Mutations in a nanobody modelled against a Streptomyces oxidoreductase domain

The target was a Gfo/Idh/MocA-like oxidoreductase N-terminal domain-containing protein from Streptomyces, possibly one domain of it, with the sequence: MTGNPNAPLRVALVGYGLAGSVFHAPLIAATEGLTLDTVVTSNEERRAQARAEFPGVRFAASPDELWPRADELDLIVIASPTRPTSDSRRPPSRPVCR

The starting nanobody (VHH) had the sequence: QVQLVESGGGSVQAGGSLRLSCAASGTTSNIFQMGWFRQAPGKEREGVAALATIGGPPYYADSVKGRFTVSLDNAKNTVYLQMNSLKPEDTALYYCAAFPGILVRLDRYPGYGYWGQGTQVTVSA

Structure prediction before any mutation:
């Protein structure tokens, strides 16, 4: 069987805190043409969460572990930390993941 | 939003050097990669060199490896392109670009990002 010429672009997501787990990962997974390949975090609880939400996802402990295998990826998304304590608002328009 | 201000283009004889610079201003906190693309007449735009703001190795097109050096000053949100040993084939309109993600390969970039107006580089034989 010939390969799929429309294979999704492989995304590495750096960070799986609030922004990563609530906004970025669900958005990537809901976007046609993208697939969440790797989550970069050293936190074991966050890895367990990501594994449960995205079965088959791979992990790296830091971006330094990511660079040697960058040729297995297409796009790297940086999940910025949520703003420091004084700004709790998120843009209301795109909280939804698919 | 993000504004990109380019400088350093011009005309030079083959074998010469030029240094391009591009400063980003505005809402730069979501910029994670800066780099350079070029387009010669009758050709598709191609990625030349880029650096991620979080570190990692630079990207270079095969045609410029060993001759061009990209560097990034995160404090100034400024990307540079040192172009040495210039050839007539390097003649093109050079664009600064800034992206909210990190493209692993610049030959298949999405239509997102911020772009400068371009600066002409002309290399005469």
């Amino acid at each position: 069987m010939t390969g799929n010429p429309n294979a999704p672009l492989r995304v590495a997501l750096v960070g799986y805190g609030l922004a990563g787990s609530v906004f970025h990962a669900p958005l990537i997974a809901a976007t046609e043409g993208l697939t969440l390949d790797t989550v970069v975090t050293s936190n074991e609880e966050r890895r367990a969460q990501a594994r449960a939400e995205f079965p088959g996802v791979r992990f790296a402990a830091s971006p330094d572990e990511l660079w040697p295998r960058a040729d297995e990826l297409d796009l790297i998304v940086i999940a910025s930390p949520t703003r420091p304590t004084s700004d709790s608002r998120r843009p209301p328009s795109r909280p939804v993941c698919r | 939003q993000v504004q990109l201000v380019e400088s350093g283009g011009g005309s030079v004889q083959a074998g010469g050097s030029l240094r391009l610079s591009c400063a980003a201003s505005g809402t730069t906190s979501n910029i994670f990669q800066m780099g350079w693309f070029r387009q010669a007449p009758g050709k598709e735009r191609e990625g030349v060199a880029a650096l991620a703001t979080i570190g990692g190795p630079p990207y270079y097109a095969d045609s410029v490896k060993g001759r061009f050096t990209v560097s990034l000053d995160n404090a100034k949100n400024t990307v540079y392109l040192q172009m040495n040993s210039l050839k007539p084939e390097d003649t093109a309109l050079y664009y600064c670009a800034a992206f909210p993600g990190i493209l692993v390969r610049l030959d298949r970039y999405p239509g997102y990002g911020y772009w400068g107006q371009g600066t002409q580089v002309t290399v005469s034989a």

The site on the target included the strand from Leu75 to Ile78, the loop residues Leu73 and Asp74 before it, the helical residues Trp67, Ala70 and Asp71, and Arg10 on another strand. Nanobody residues are numbered sequentially, without an antibody numbering scheme. In the starting model, Ile102 and Val104 of the nanobody's CDR3 formed backbone hydrogen bonds with target Ile76 and Asp74, respectively. Ile102 also packed against Ile76 and Ile78, and Val104 against Ala70, Leu73, Asp74 and Ile76. Phe32 of CDR1 rested on target Ile78, and Pro57 of CDR2 on target Trp67.

All structures and effects described here were computed, and none was confirmed by experiment. Each mutant was made from, and compared with, the best design up to that point, called the current lead. Mutated positions always belong to the nanobody.

Isoleucine in place of Val104 was predicted to improve binding. The pose shifted, but the residue kept its backbone hydrogen bond to target Asp74 and its packing against Ala70, Leu73, Asp74 and Ile76. Isoleucine is branched like valine and one carbon larger, so it may have filled this largely nonpolar patch more closely. This mutant became the current lead.

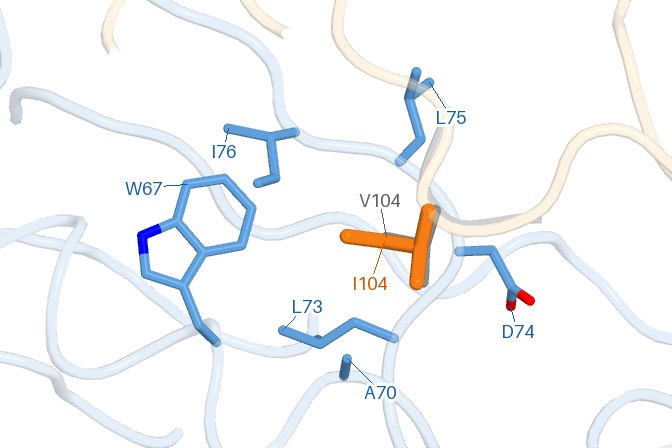
Isoleucine (orange) in place of Val104 (gray, from the old binder laid onto the new pose), with target residues in blue, including Ala70, Leu73, Asp74 and Ile76. In every panel, a dashed line is a polar contact in that particular model; only those that persist from model to model count as bonds in the text.

With phenylalanine in place of Arg105 in CDR3, predicted affinity fell. The arginine had formed a salt bridge with target Asp74 and hydrogen bonds to the backbone of Ala70 and Leu73, whereas phenylalanine only packed against Asp71. Those polar interactions apparently outweighed any repulsion between the arginine and nearby target Arg10.

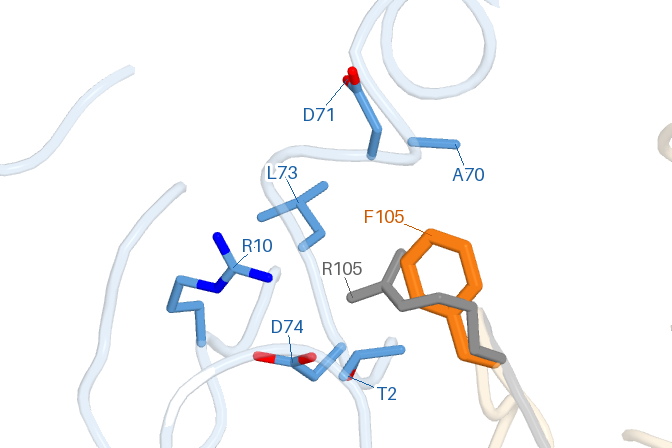
Phenylalanine in place of Arg105, with target Arg10, Ala70, Asp71, Leu73 and Asp74.

A mutant combining aspartate in place of Asn30, isoleucine in place of Leu103 and arginine in place of Tyr114 was predicted to be neutral. Positions 30 and 114 had no stable contact with the target before or after, and either side chain at 103 only grazed target Asp74 and Leu75. Nanobody Arg105 lost its hydrogen bond to target Leu73, with no evident net cost. The current lead was retained.

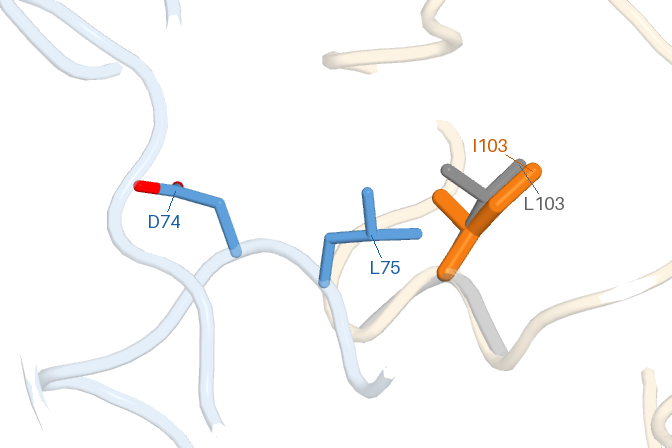
Isoleucine in place of Leu103, with target Asp74 and Leu75.

Arginine in place of Gly56, in CDR2, made the modelled interaction weaker. The glycine had only brushed target Trp67. The arginine packed against that ring, but nanobody Pro57 no longer did, so one contact was exchanged for another. In the shifted pose, nanobody Arg108 gained a salt bridge with target Asp74 while approaching the like charge of Arg10, and nanobody Pro110 reached target Leu9. These additions evidently did not compensate.

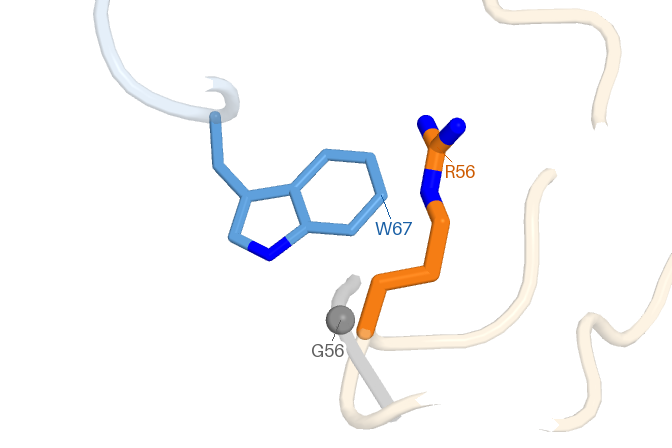
Arginine in place of Gly56, with target Trp67.

When isoleucine in place of Thr28, valine in place of Ile54 and valine in place of Gly101 were introduced together, predicted binding was stronger. Val101, in CDR3, packed against target Leu75, where glycine had only skimmed Leu75 and Ile76. Position 54 gave up its packing on target Ile78, position 28 remained without a stable contact, and nanobody Pro110 came to rest on target Leu9. Added nonpolar contact along the strand was a plausible cause, although no mutation could be credited individually. All three were carried forward in the new current lead.

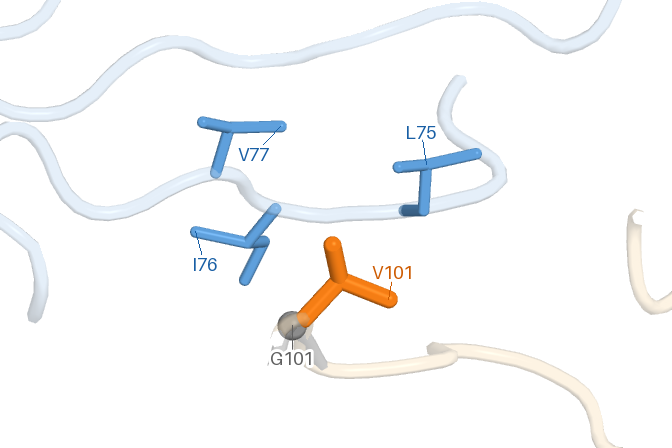
Valine in place of Gly101, with target Leu75, Ile76 and Val77.

Valine in place of Phe32 left predicted affinity essentially unchanged. The smaller side chain hardly reached target Ile78, on which the ring had packed, and the contacts of nanobody Val101 and Pro110 with target Leu75 and Leu9 also lapsed. An aromatic ring therefore seemed dispensable here, as did those two contacts in this pose. The mutation was not adopted.

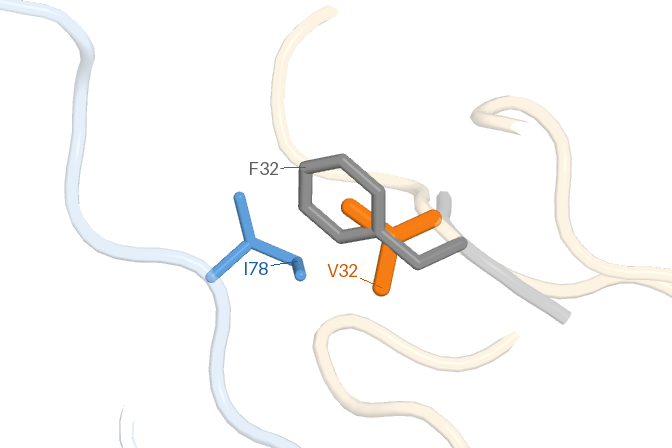
Valine in place of Phe32, with target Ile78.

Aspartate in place of Phe32 was predicted to be strongly deleterious. It made no stable contact with the target, and the pose shifted. Because valine had been tolerated with little packing, lost contact with target Ile78 was unlikely to be the whole explanation. More probably, a charged group that prefers to stay hydrated was poorly suited to the edge of a nonpolar surface.

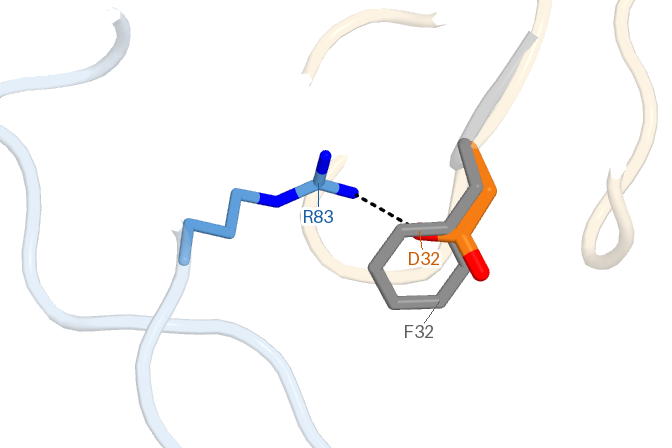
Aspartate in place of Phe32, with target Arg83 and the old binder laid onto the new pose.

Leucine in place of Phe32, tryptophan in place of Gly56 and isoleucine in place of Pro57 together made the modelled interaction much weaker. Leu32 still packed against target Ile78, but Trp56 found no stable partner and Ile57 made only glancing contact with target Trp67. Nanobody Ile104 gained packing on target Leu75, while Arg105 lost its hydrogen bonds to the target backbone at Ala70 and Leu73. The contacts pointed toward disturbance from CDR2, though the three mutations were not separated.

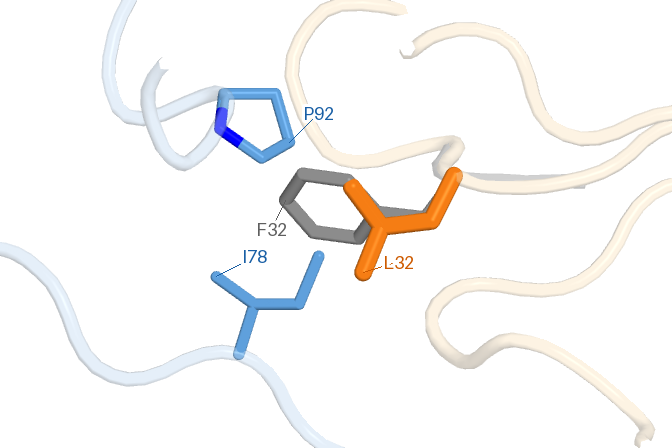
Leucine in place of Phe32, with target Ile78 and Pro92 and the old binder laid onto the new pose.

Valine in place of Arg105 was predicted to impair binding. The short nonpolar side chain had no lasting contact with the target, forfeiting the salt bridge to Asp74 and the hydrogen bonds to Ala70 and Leu73. Nanobody Tyr109 replaced Pro110 against target Leu9. Together with the phenylalanine mutant, this suggested that the position needed arginine's reach, charge and hydrogen-bond donors.

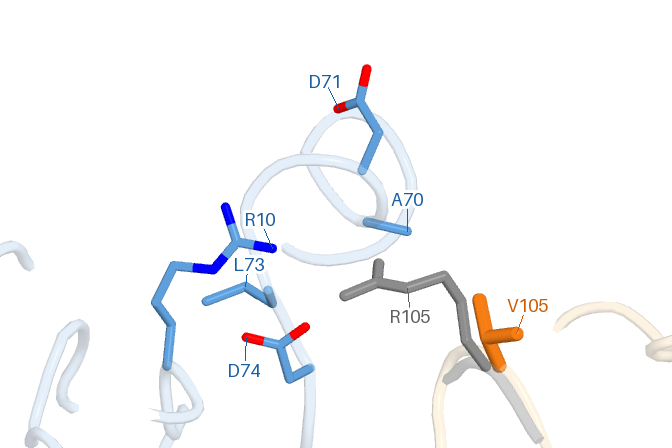
Valine in place of Arg105, with target Arg10, Ala70, Asp71, Leu73 and Asp74.

Predicted affinity fell for a mutant carrying serine in place of Gly56, valine in place of Ile104 and tryptophan in place of Arg105. Ser56 packed against target Trp67, and Val104 kept the same partners as isoleucine. Trp105 lay against target Asp71 and Asp74 and kept a hydrogen bond to the Leu73 backbone, but the salt bridge and the bond to Ala70 were gone, as was the contact of nanobody Pro110 with target Leu9. Any of the three mutations could have contributed.

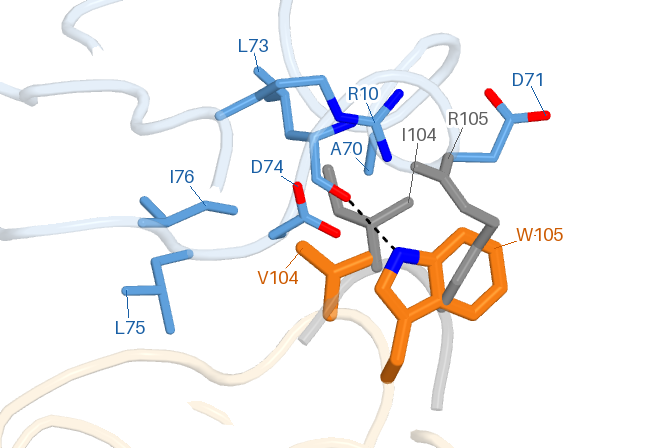
Valine in place of Ile104 and tryptophan in place of Arg105, with target residues including Ala70, Asp71, Leu73, Asp74 and Ile76.

With proline in place of Gly56 as the only mutation, predicted binding was weaker. Proline packed against target Trp67 more than glycine had, but the pose shifted and nanobody Arg105 lost its hydrogen bond to target Ala70. As with arginine here, extra contact with Trp67 brought no benefit. Glycine may have allowed a CDR2 backbone conformation that other residues adopt less readily.

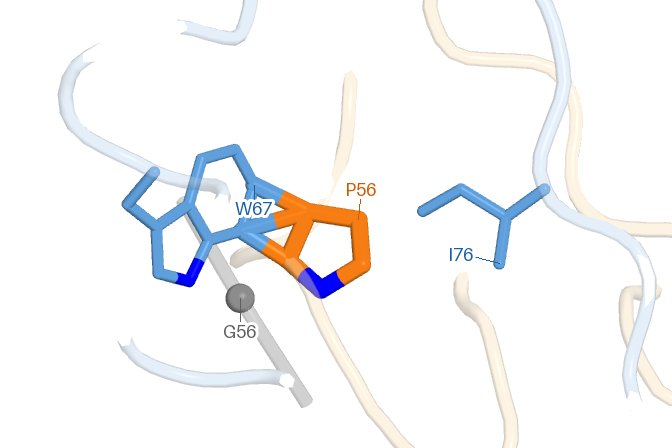
Proline in place of Gly56, with target Trp67 and Ile76.

Isoleucine in place of Val54, glycine in place of Val101 and valine in place of Ile104 restored three starting residues, and predicted affinity fell sharply. Ile54 only lightly touched target Ile78, Arg83 and Pro84, while Gly101 gave up the packing on Leu75. Val104 retained its partners, but nanobody Arg105 lost its hydrogen bond to target Leu73. Only Ile28 still differed from the start, so the earlier gains probably lay mainly in the reverted positions as a group.

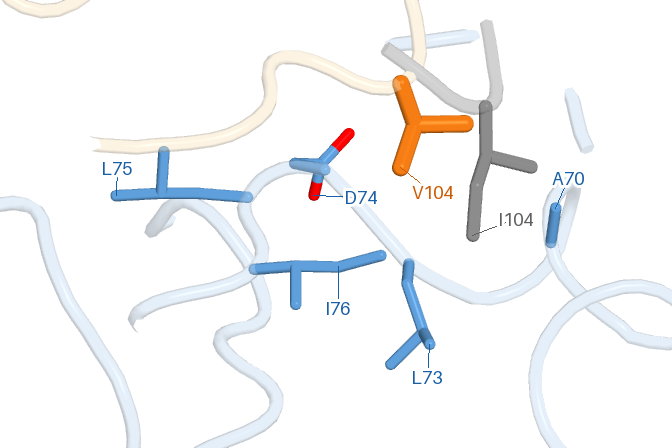
Valine in place of Ile104, with target Ala70, Leu73, Asp74, Leu75 and Ile76.

Tryptophan in place of Ile104 was predicted to impair binding severely. It kept the contacts of isoleucine and extended them to target Leu66 and Trp67. However, the pose shifted, neighbouring Arg105 lost its hydrogen bonds to target Ala70 and Leu73, and nanobody Pro110 left target Leu9. The patch seemed to accommodate the small step from valine to isoleucine, but a bulky double ring only at the expense of the surrounding interface.

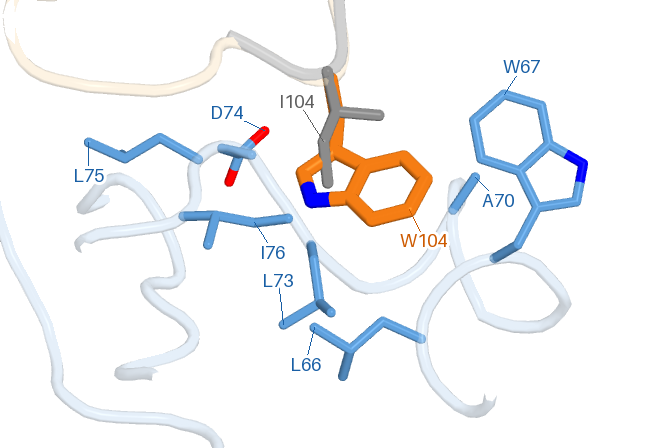
Tryptophan in place of Ile104, with target residues including Leu66, Trp67, Ala70, Leu73 and Ile76, and the old binder laid onto the new pose.

The modelled interaction became weaker with tryptophan in place of Phe32, proline in place of Gly56 and lysine in place of Arg108. Trp32 still packed on target Ile78, and Pro56 took over from Pro57 against target Trp67. Lys108, in CDR3, kept the arginine's packing on target Leu9, but lost its hydrogen bond to the Ala7 backbone and sat near the like charge of Arg10. Nanobody Ile102 also lost its packing on target Ile76, and Arg105 its bond to Ala70. Pro56 had been unfavorable alone, so the other two mutations could not be judged.

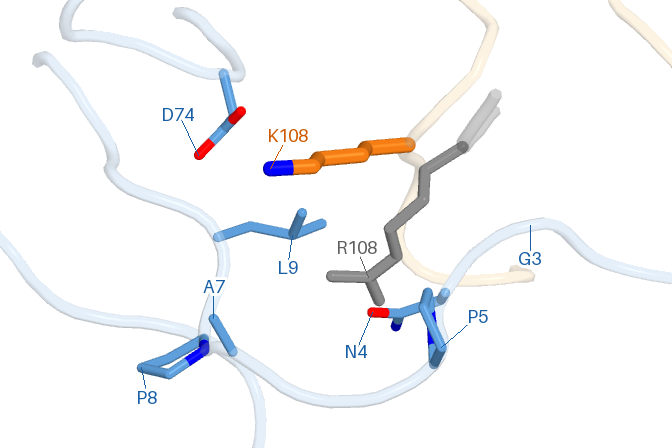
Lysine in place of Arg108, with target residues including Ala7, Pro8, Leu9 and Asp74.

Serine in place of Gln33, proline in place of Ile104 and isoleucine in place of Arg108 were jointly predicted to be highly deleterious. Position 33 had no stable contact in either form. Ile108 packed against target Leu9 and Asp74 without bonding to Ala7. Pro104 still packed into its patch and added target Leu75, but the backbone hydrogen bond to Asp74 disappeared, as expected for a residue with no amide hydrogen. Nanobody Ile102 gained contact with target Trp67, while Arg105 lost its bonds to Ala70 and Leu73, and Pro110 left Leu9. Broken backbone pairing was a likely cause, though it was not isolated.

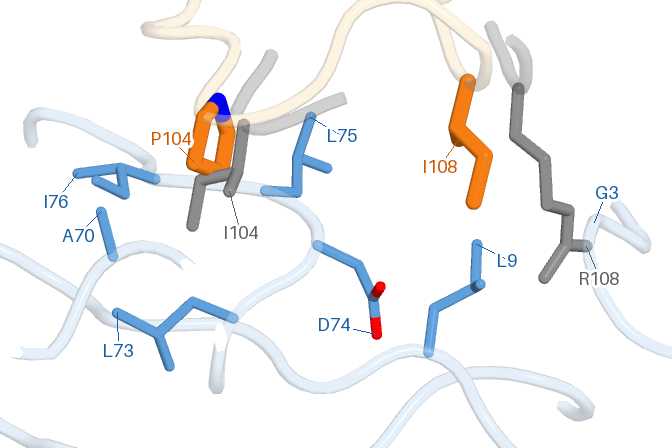
Proline in place of Ile104 and isoleucine in place of Arg108, with target residues including Leu9, Ala70, Asp74 and Ile76, and the old binder laid onto the new pose.

Proline in place of Arg108 was predicted to be beneficial. The arginine's hydrogen bond to target Ala7 and packing on Leu9 both vanished, proline made no stable contact, and nanobody Pro110 also left Leu9. The contacts did not explain the gain. Proline may have restrained CDR3 in a favorable shape, but this remained conjecture. The mutant became the current lead.

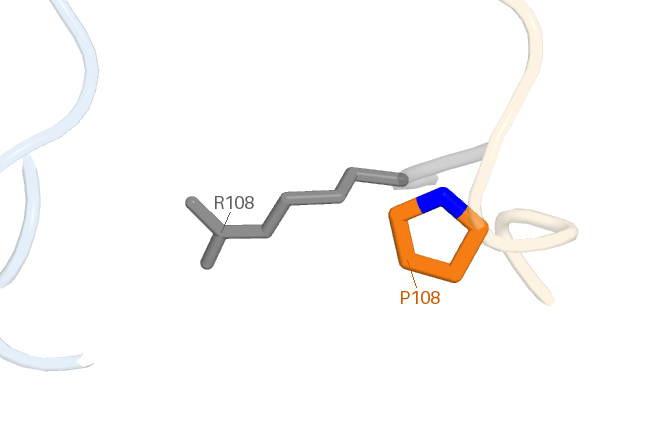
Proline in place of Arg108, with the old binder laid onto the new pose and no target residue near enough to be drawn.

That mutant was the best design overall, with a confidently modelled interface and much stronger predicted binding than the start. It carried Ile28, Val54, Val101, Ile104 and Pro108, and its sequence was: QVQLVESGGGSVQAGGSLRLSCAASGTISNIFQMGWFRQAPGKEREGVAALATVGGPPYYADSVKGRFTVSLDNAKNTVYLQMNSLKPEDTALYYCAAFPVILIRLDPYPGYGYWGQGTQVTVSA

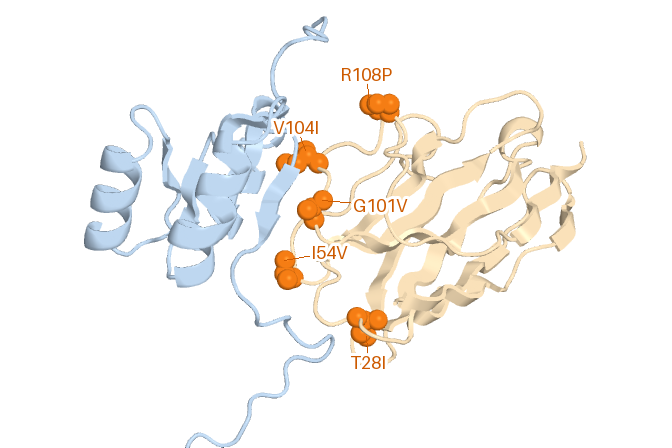
The whole final complex, with the target in pale blue, the binder in pale orange and the side chains that differ from the start as orange spheres.

For this target, the predictions favored a CDR3 that paired its backbone with target Ile76 and Asp74 through nanobody positions 102 and 104, with Ile102 covering Ile76 and Ile78. They favored a medium-sized branched side chain at 104, isoleucine over valine, against target Ala70, Leu73 and Ile76, and arginine at 105 to engage Asp74 and the backbone of Ala70 and Leu73. At the margins, they favored a nonpolar residue at 32 near target Ile78 and retention of Gly56 and Pro57 beside target Trp67. Proline was preferred at 108, where contact with target Ala7 and Leu9 appeared unnecessary, while Val101 and Val54 were supported only in combination. The predictions argued against aspartate at 32, replacement of Gly56, nonpolar substitutes for Arg105, and tryptophan or probably proline at 104. Added packing was generally not favored when it cost the hydrogen bonds around target Asp74.